# Fitting a nanobody to a Tistrella acyl carrier protein

A methionine sits on a helix of the Tistrella acyl carrier protein, amid a hydrophobic patch bordered by charged residues. That patch is our nanobody's target. Every structure and binding outcome here is a prediction, with no affinity measurement behind it.

Target: MTTTETWQRAISDWIVENYRRRHGGDPGPVDLDTDIIESRILDSLSIMNFVAFLEELVEREIDIAKIDIENMRTIRRIRDGVLGEVA

Starting nanobody: QVQLVESGGGLVQAGGSLRLSCAASGLTFPTEAMGWFRQAPGKEREFVAAIRSDGDTDYADSVKGRFTISRDNSKNTQYLQMNSLKPEDTAVYYCAALTLDTTRGNILYLYWGQGTQVTVSS

The predicted pose of the binder on its target:
């Protein structure tokens, strides 16, 4: 499994577990192209905790002081847009 | 121009309490959420607590039941009440604020304070 595939899997797992912790129940199918913002699977309250998770995942501080919501809509966009800058 | 200013840190004995404050100034857009992170020496920065503009809250499991976050929307200020403090809570605590600009395609801005030291002695 490549580093990118490892991050993708970890992000998916975190999003699902965070939803369960916050809301209870299953968020439904979450794949690479699921719109996690429109579906409310990831909300603004969770974003701060998510930033901390991403910093731990890549083992460095991420400078994400400015995020276009479009780069947060799917796991693919997070992987390639938000995290691609680091890789 | 945006500034987040933390206060209330210090030295406290285990079992004690501290109340942190964070005031935000210079904001162009309303805060969607505010929160706290902490970083202990030799460790990664970790999420502590967050509060949304509607009052909904979230906490890291390690602080649930001991810490309480609140906000005063009229002052753009948030507070973290820390009770039953443990040596493991020793860290620099950072204030964070998330704003949403809806005028240019829903851009989130995340701002960080400079941090305040909390030291819990055993």
């Amino acid at each position: 499994m490549t580093t990118t595939e490892t991050w993708q899997r970890a992000i998916s797992d975190w999003i699902v577990e965070n939803y369960r912790r916050r809301h209870g129940g299953d968020p439904g199918p979450v794949d690479l192209d699921t719109d996690i913002i429109e579906s409310r699977i990831l909300d603004s309250l969770s974003i701060m905790n998510f930033v901390a998770f991403l910093e731990e995942l890549v083992e460095r501080e991420i400078d994400i002081a400015k995020i276009d919501i479009e780069n947060m809509r799917t796991i693919r966009r997070i992987r390639d847009g938000v995290l691609g800058e680091v890789a | 121009q945006v500034q987040l200013v933390e206060s209330g840190g210090g030295l406290v004995q285990a079992g004690g309490s501290l109340r942190l404050s964070c005031a935000a100034s210079g904001l162009t857009f309303p805060t969607e959420a505010m929160g706290w992170f902490r970083q202990a020496p030799g460790k990664e920065r970790e999420f502590v607590a967050a509060i949304r503009s509607d009052g909904d809250t979230d906490y890291a499991d390690s602080v649930k039941g001991r810490f309480t976050i609140s906000r005063d929307n009229s002052k753009n200020t948030q507070y973290l009440q820390m009770n039953s403090l443990k040596p493991e809570d020793t860290a620099v605590y950072y204030c964070a604020a998330l704003t949403l600009d809806t005028t240019r395609g829903n851009i989130l801005y995340l701002y960080w304070g400079q941090g305040t030291q909390v030291t819990v002695s055993s």

Numbering is sequential along each chain, without an antibody scheme. Every replacement is in the binder, and each mutant is built on, and compared with, the best design so far.

## Mutant 1

Q: Is D58->F/L98->F/Y109->W predicted to improve binding?

A: No, it is a large regression. Binder D58 starts out salt-bridged to target R21, while L98 touches target I47 and Y109 touches target K66. The mutant cannot be placed reliably, so lost charge and added bulk are both suspects.

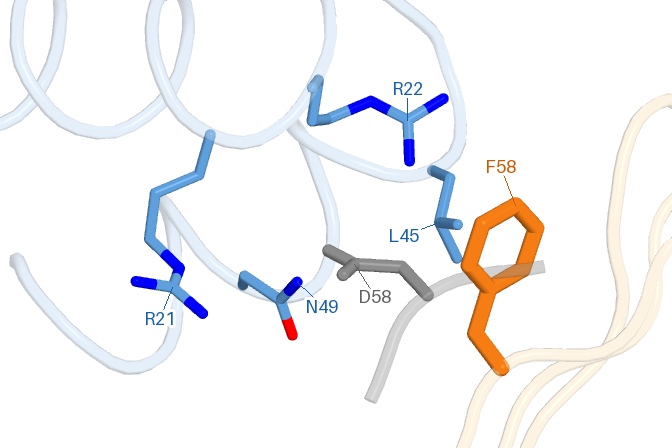
D58->F near target R21, R22 and L45, with the old side chain gray, the new one orange and target residues blue. These views use one predicted model apiece and draw its polar contacts as dashes; a bond that most other predictions lack is treated as absent in the text.

## Mutant 2

Q: Is modelled binding impaired by N106->Y/L108->W/L110->E?

A: Yes, severely. These CDR3 positions ordinarily make backbone hydrogen bonds to target I69, I67 and A65, respectively. No dependable complex emerges, perhaps because glutamate is a poor neighbour for target V51, which L110 rests against.

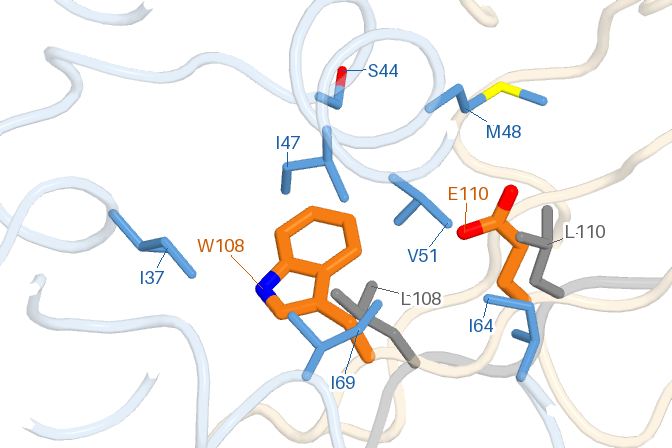
L108->W and L110->E near target I47, M48, V51 and I69.

## Mutant 3

Q: Is R52->K/D58->A/Y109->F predicted to beat the best design so far?

A: No, it is a step backward. K52 and A58 touch target L45, but F109 lets go of target K66. CDR2's salt bridges to target R21 and R22 disappear, a plausible source of the loss.

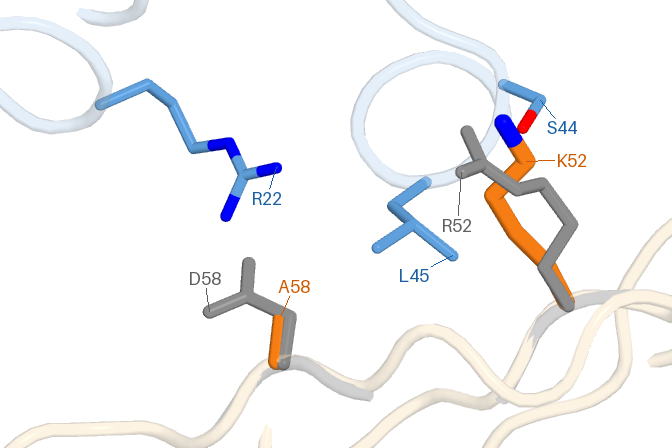
D58->A and R52->K near target R22, S44 and L45, with the old binder overlaid on the new pose.

## Mutant 4

Q: What's the likely effect of I51->L/D58->Y/L110->R?

A: A large predicted loss, with no trustworthy placement. Binder I51 only grazes the target, so suspicion falls on removing D58's charge and putting arginine against hydrophobic target V51.

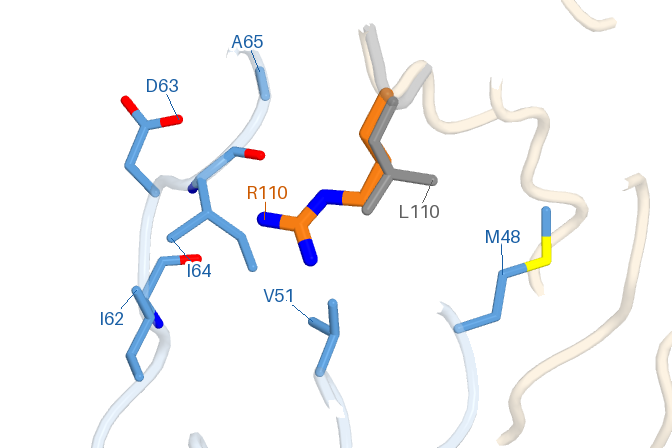
L110->R near target M48, V51 and A65, overlaid on the earlier pose.

## Mutant 5

Q: Does G35->S/L98->M/L110->M do anything to computed binding?

A: Not really. All three new side chains reach target M48, while binder F37 loses touch with it. The methionines keep the leucines' contacts with target I47 and V51, suggesting that flexible hydrophobic substitutes fit. The starting design stays.

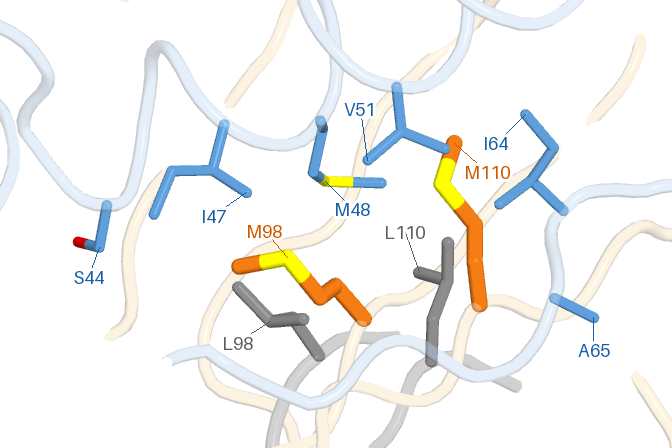
L110->M and L98->M near target I47, M48 and V51.

## Mutant 6

Q: Does E32->H/G35->V/I51->L represent a predicted improvement?

A: No, a steep regression, and the binding mode is uncertain. All three original residues only brush the target. Binder G35 lies beside target M48, where a branched valine may lack room.

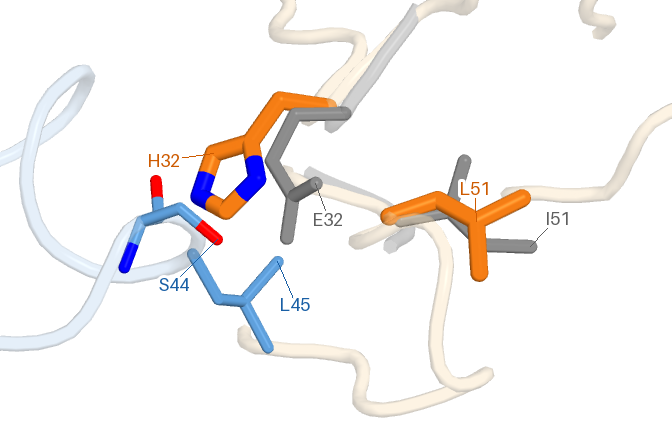
E32->H and I51->L near target S44 and L45, overlaid on the earlier pose.

## Mutant 7

Q: Is predicted binding impaired by A33->H/D56->N/N106->D?

A: Not at all; it is enhanced, and this becomes the best design so far. Where alanine hardly reaches, H33 lies against target M48 and hydrogen-bonds to the backbone of target S44. N56 gives up the salt bridge to target R22, and D106 keeps the backbone bond to target I69. Binder R45 and W112 also engage target E56 and E55, respectively. No single replacement can claim the gain.

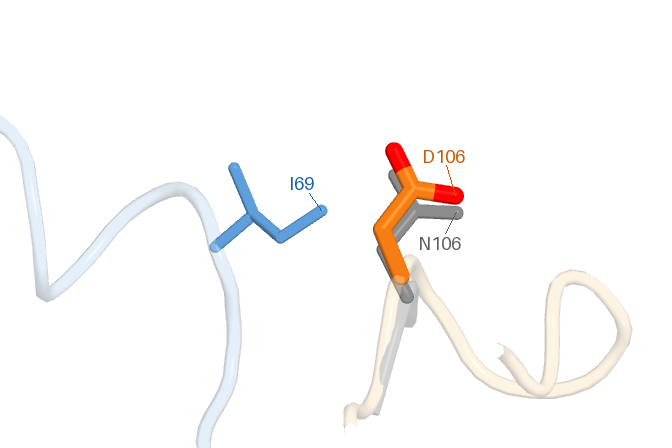
N106->D beside target I69, with the old binder overlaid on the new pose.

## Mutant 8

Q: Would H33->P/R52->Y/D106->E be predicted to do better?

A: No, far worse, with no credible docked arrangement. Binder H33 and R52 both hydrogen-bond to target S44 beforehand. Later context aside, proline's rigid ring and tyrosine's bulk could each disturb that corner.

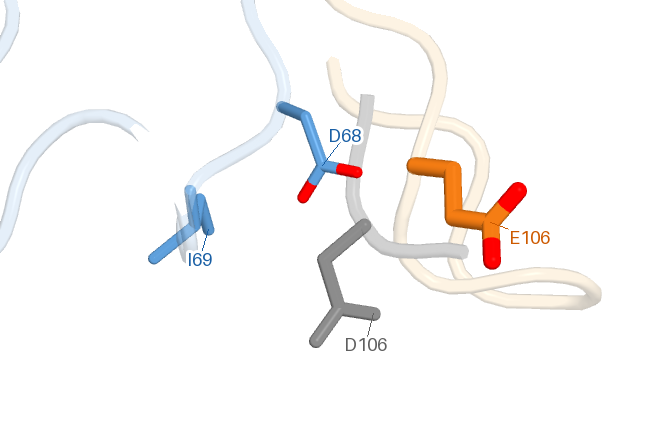
D106->E near target D68 and I69, overlaid on the earlier pose.

## Mutant 9

Q: What effect is expected from R52->Y/T57->V/L98->H?

A: A heavy loss, leaving the model unsure where the binder sits. Binder L98 nestles among target I47, M48 and V51, which probably suit polar histidine poorly. Tyrosine at 52 is again a suspect.

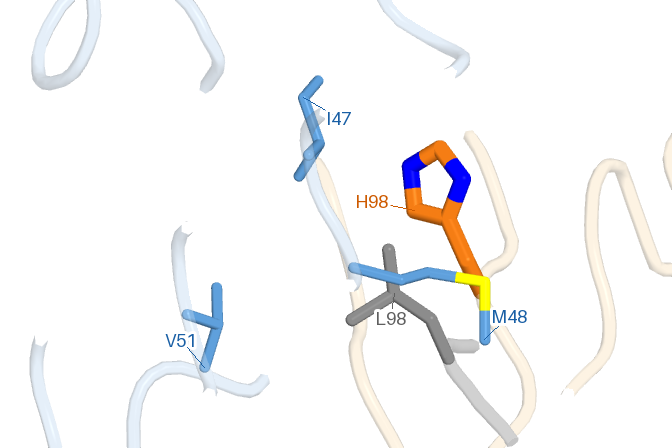
L98->H near target I47, M48 and V51.

## Mutant 10

Q: Does A97->L/L100->M/Y111->L change modelled binding at all?

A: Yes, it weakens it. These binder positions have little or no target contact before or after, so the interface offers no clear explanation.

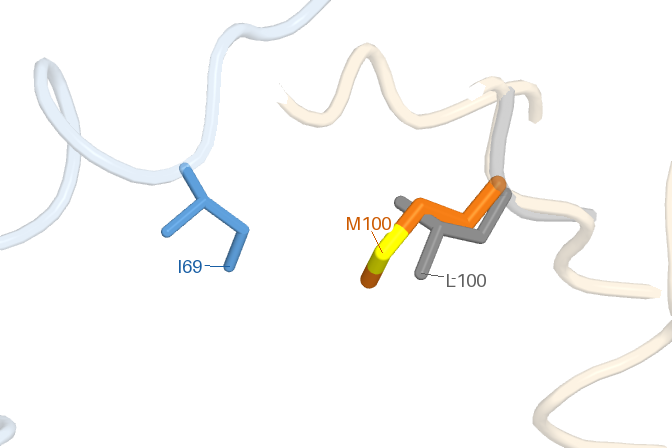
L100->M beside target I69.

## Mutant 11

Q: Does T31->V/R52->G/D106->G improve predicted binding?

A: Yes, and all three replacements carry forward. V31 stays clear of the target, and G52 surrenders the hydrogen bond to target S44. G106 keeps its backbone bond to target I69, which needs no side chain. Binder H33 and D58 now touch target L45, and binder R45 salt-bridges to target E55. Smaller residues may let the surfaces settle together.

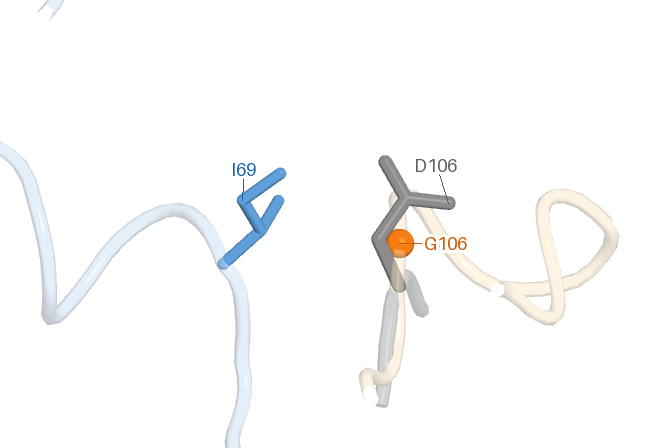
D106->G beside target I69.

## Mutant 12

Q: Is computed binding hurt by A50->R/D58->Y/Y109->S?

A: Yes, badly, and no convincing complex forms. Binder D58 now pairs with both target R21 and R22, which tyrosine cannot do through charge. Arginine at 50 may also crowd target L45 and M48.

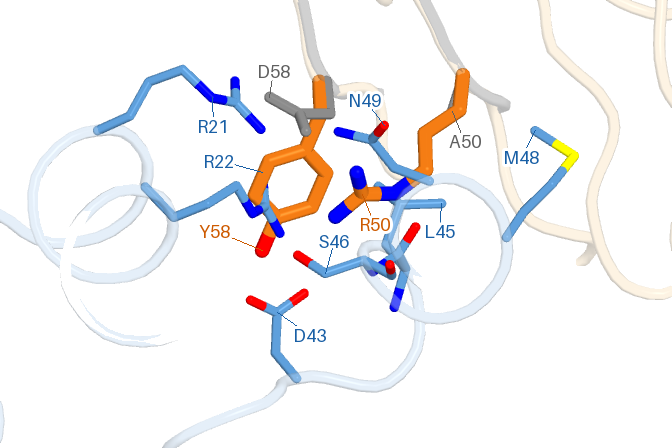
D58->Y and A50->R near target R21, R22, L45 and M48, overlaid on the earlier pose.

## Mutant 13

Q: Is G35->K/L108->I/Y109->E predicted to be a step up?

A: No, a long step down, with the pose unresolved. Lysine brings length and charge next to target M48. The other replacements could disturb the stretch of CDR3 that follows target K66 and I67.

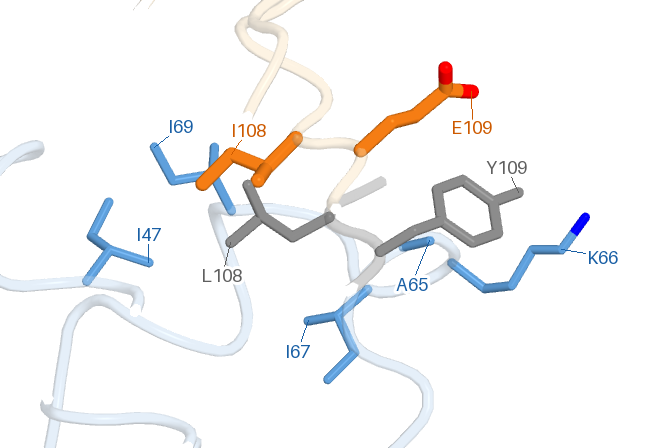
L108->I and Y109->E near target K66, I67 and I69.

## Mutant 14

Q: What's the likely effect of E32->L/H33->L/N56->D?

A: A predicted gain, making this the best design so far. L33 drops histidine's hydrogen bond to target S44 but still covers target L45 and M48, a natural hydrophobic match. The restored D56 leans on target L45, while L32 makes no lasting contact. Their separate contributions are unknown.

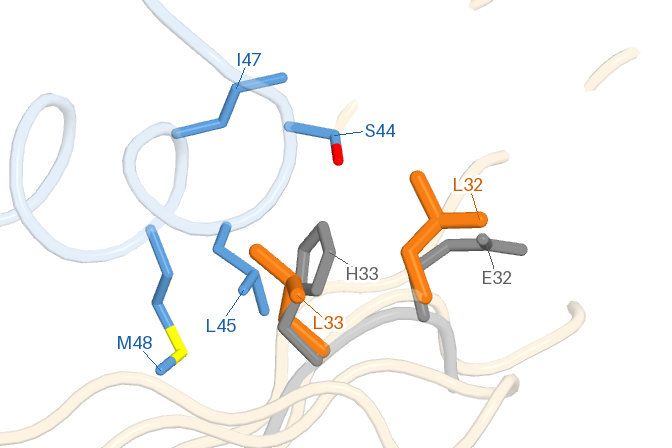
H33->L and E32->L near target S44, L45 and M48.

## Mutant 15

Q: Does G35->D/A97->V/L100->I do anything to predicted binding?

A: Yes, it weakens it greatly. D35 presses against target M48, probably burying a charge at some cost. V97 and I100 lose their faint contacts, and binder R45 and L110 both release target A52.

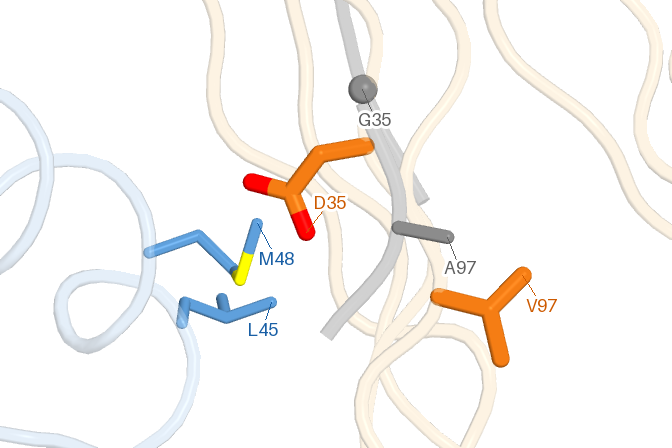
G35->D and A97->V near target L45 and M48.

## Mutant 16

Q: Is G35->W/I107->D/L110->N a computed improvement?

A: No, a major regression, without a reliable structure. Binder I107 ordinarily lies along target K66, I67 and D68, and L110 covers target M48, V51 and A52. Making both polar likely spoils that fit, and tryptophan at 35 may clash.

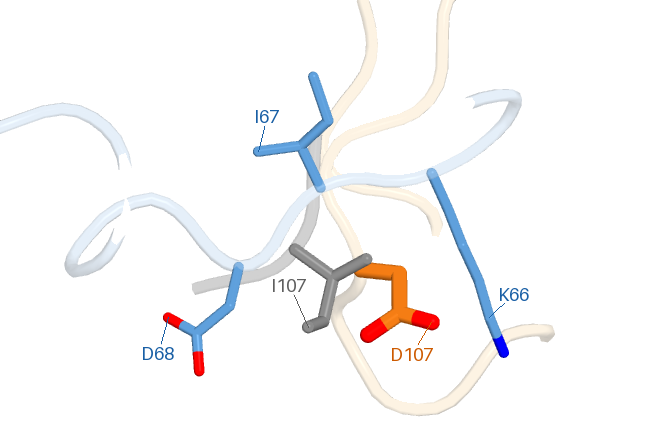
I107->D near target K66, I67 and D68, overlaid on the earlier pose.

## Mutant 17

Q: Is modelled binding impaired by L33->I/A97->L/Y109->M?

A: No, it is preserved, and the best design so far stands. I33 still covers target L45 and M48, M109 still meets target K66, and L97 remains peripheral.

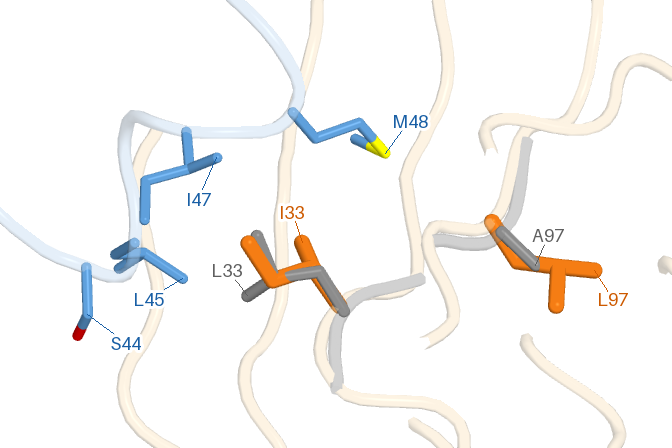
L33->I and A97->L near target L45 and M48.

## What this target wants

The best design overall is mutant 14, predicted to bind far better than the start, with a confidently modelled interface. Its net replacements are T31->V/E32->L/A33->L/R52->G/N106->G.

Final nanobody: QVQLVESGGGLVQAGGSLRLSCAASGLTFPVLLMGWFRQAPGKEREFVAAIGSDGDTDYADSVKGRFTISRDNSKNTQYLQMNSLKPEDTAVYYCAALTLDTTRGGILYLYWGQGTQVTVSS

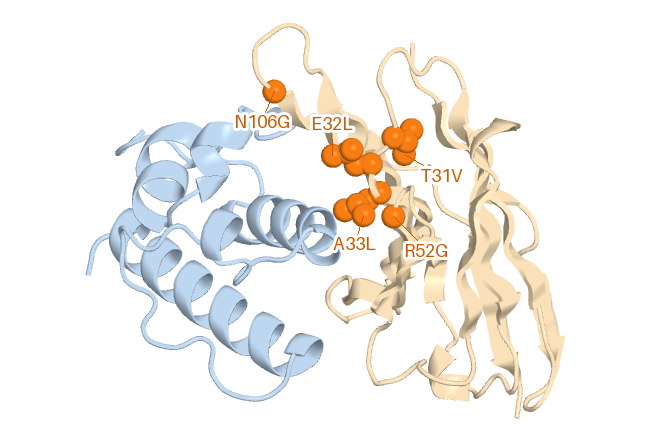
The final complex, with the target pale blue, the binder pale orange and side chains that differ from the start as orange spheres.

Because replacements come in groups, the lessons for individual positions are inferences. The predictions favor aliphatic side chains at binder 33, 98 and 110, covering target L45, I47, M48, V51 and A52. Leucine serves at all three, with isoleucine tolerated at 33 and methionine at the others.

They favor aspartate at binder 58, facing target R21 and R22; every mutant replacing it fares worse. Binder 106 and 108 hydrogen-bond through their backbones to target I69 and I67, with glycine sufficient at 106 and hydrophobic I107 between them. Framework F37, R45 and W112, never varied, complete the interface around target A52 and E55.

The predictions argue against anything larger than serine at binder 35, aromatic rings at 52 or 98, and polar or charged side chains at 98 or 110.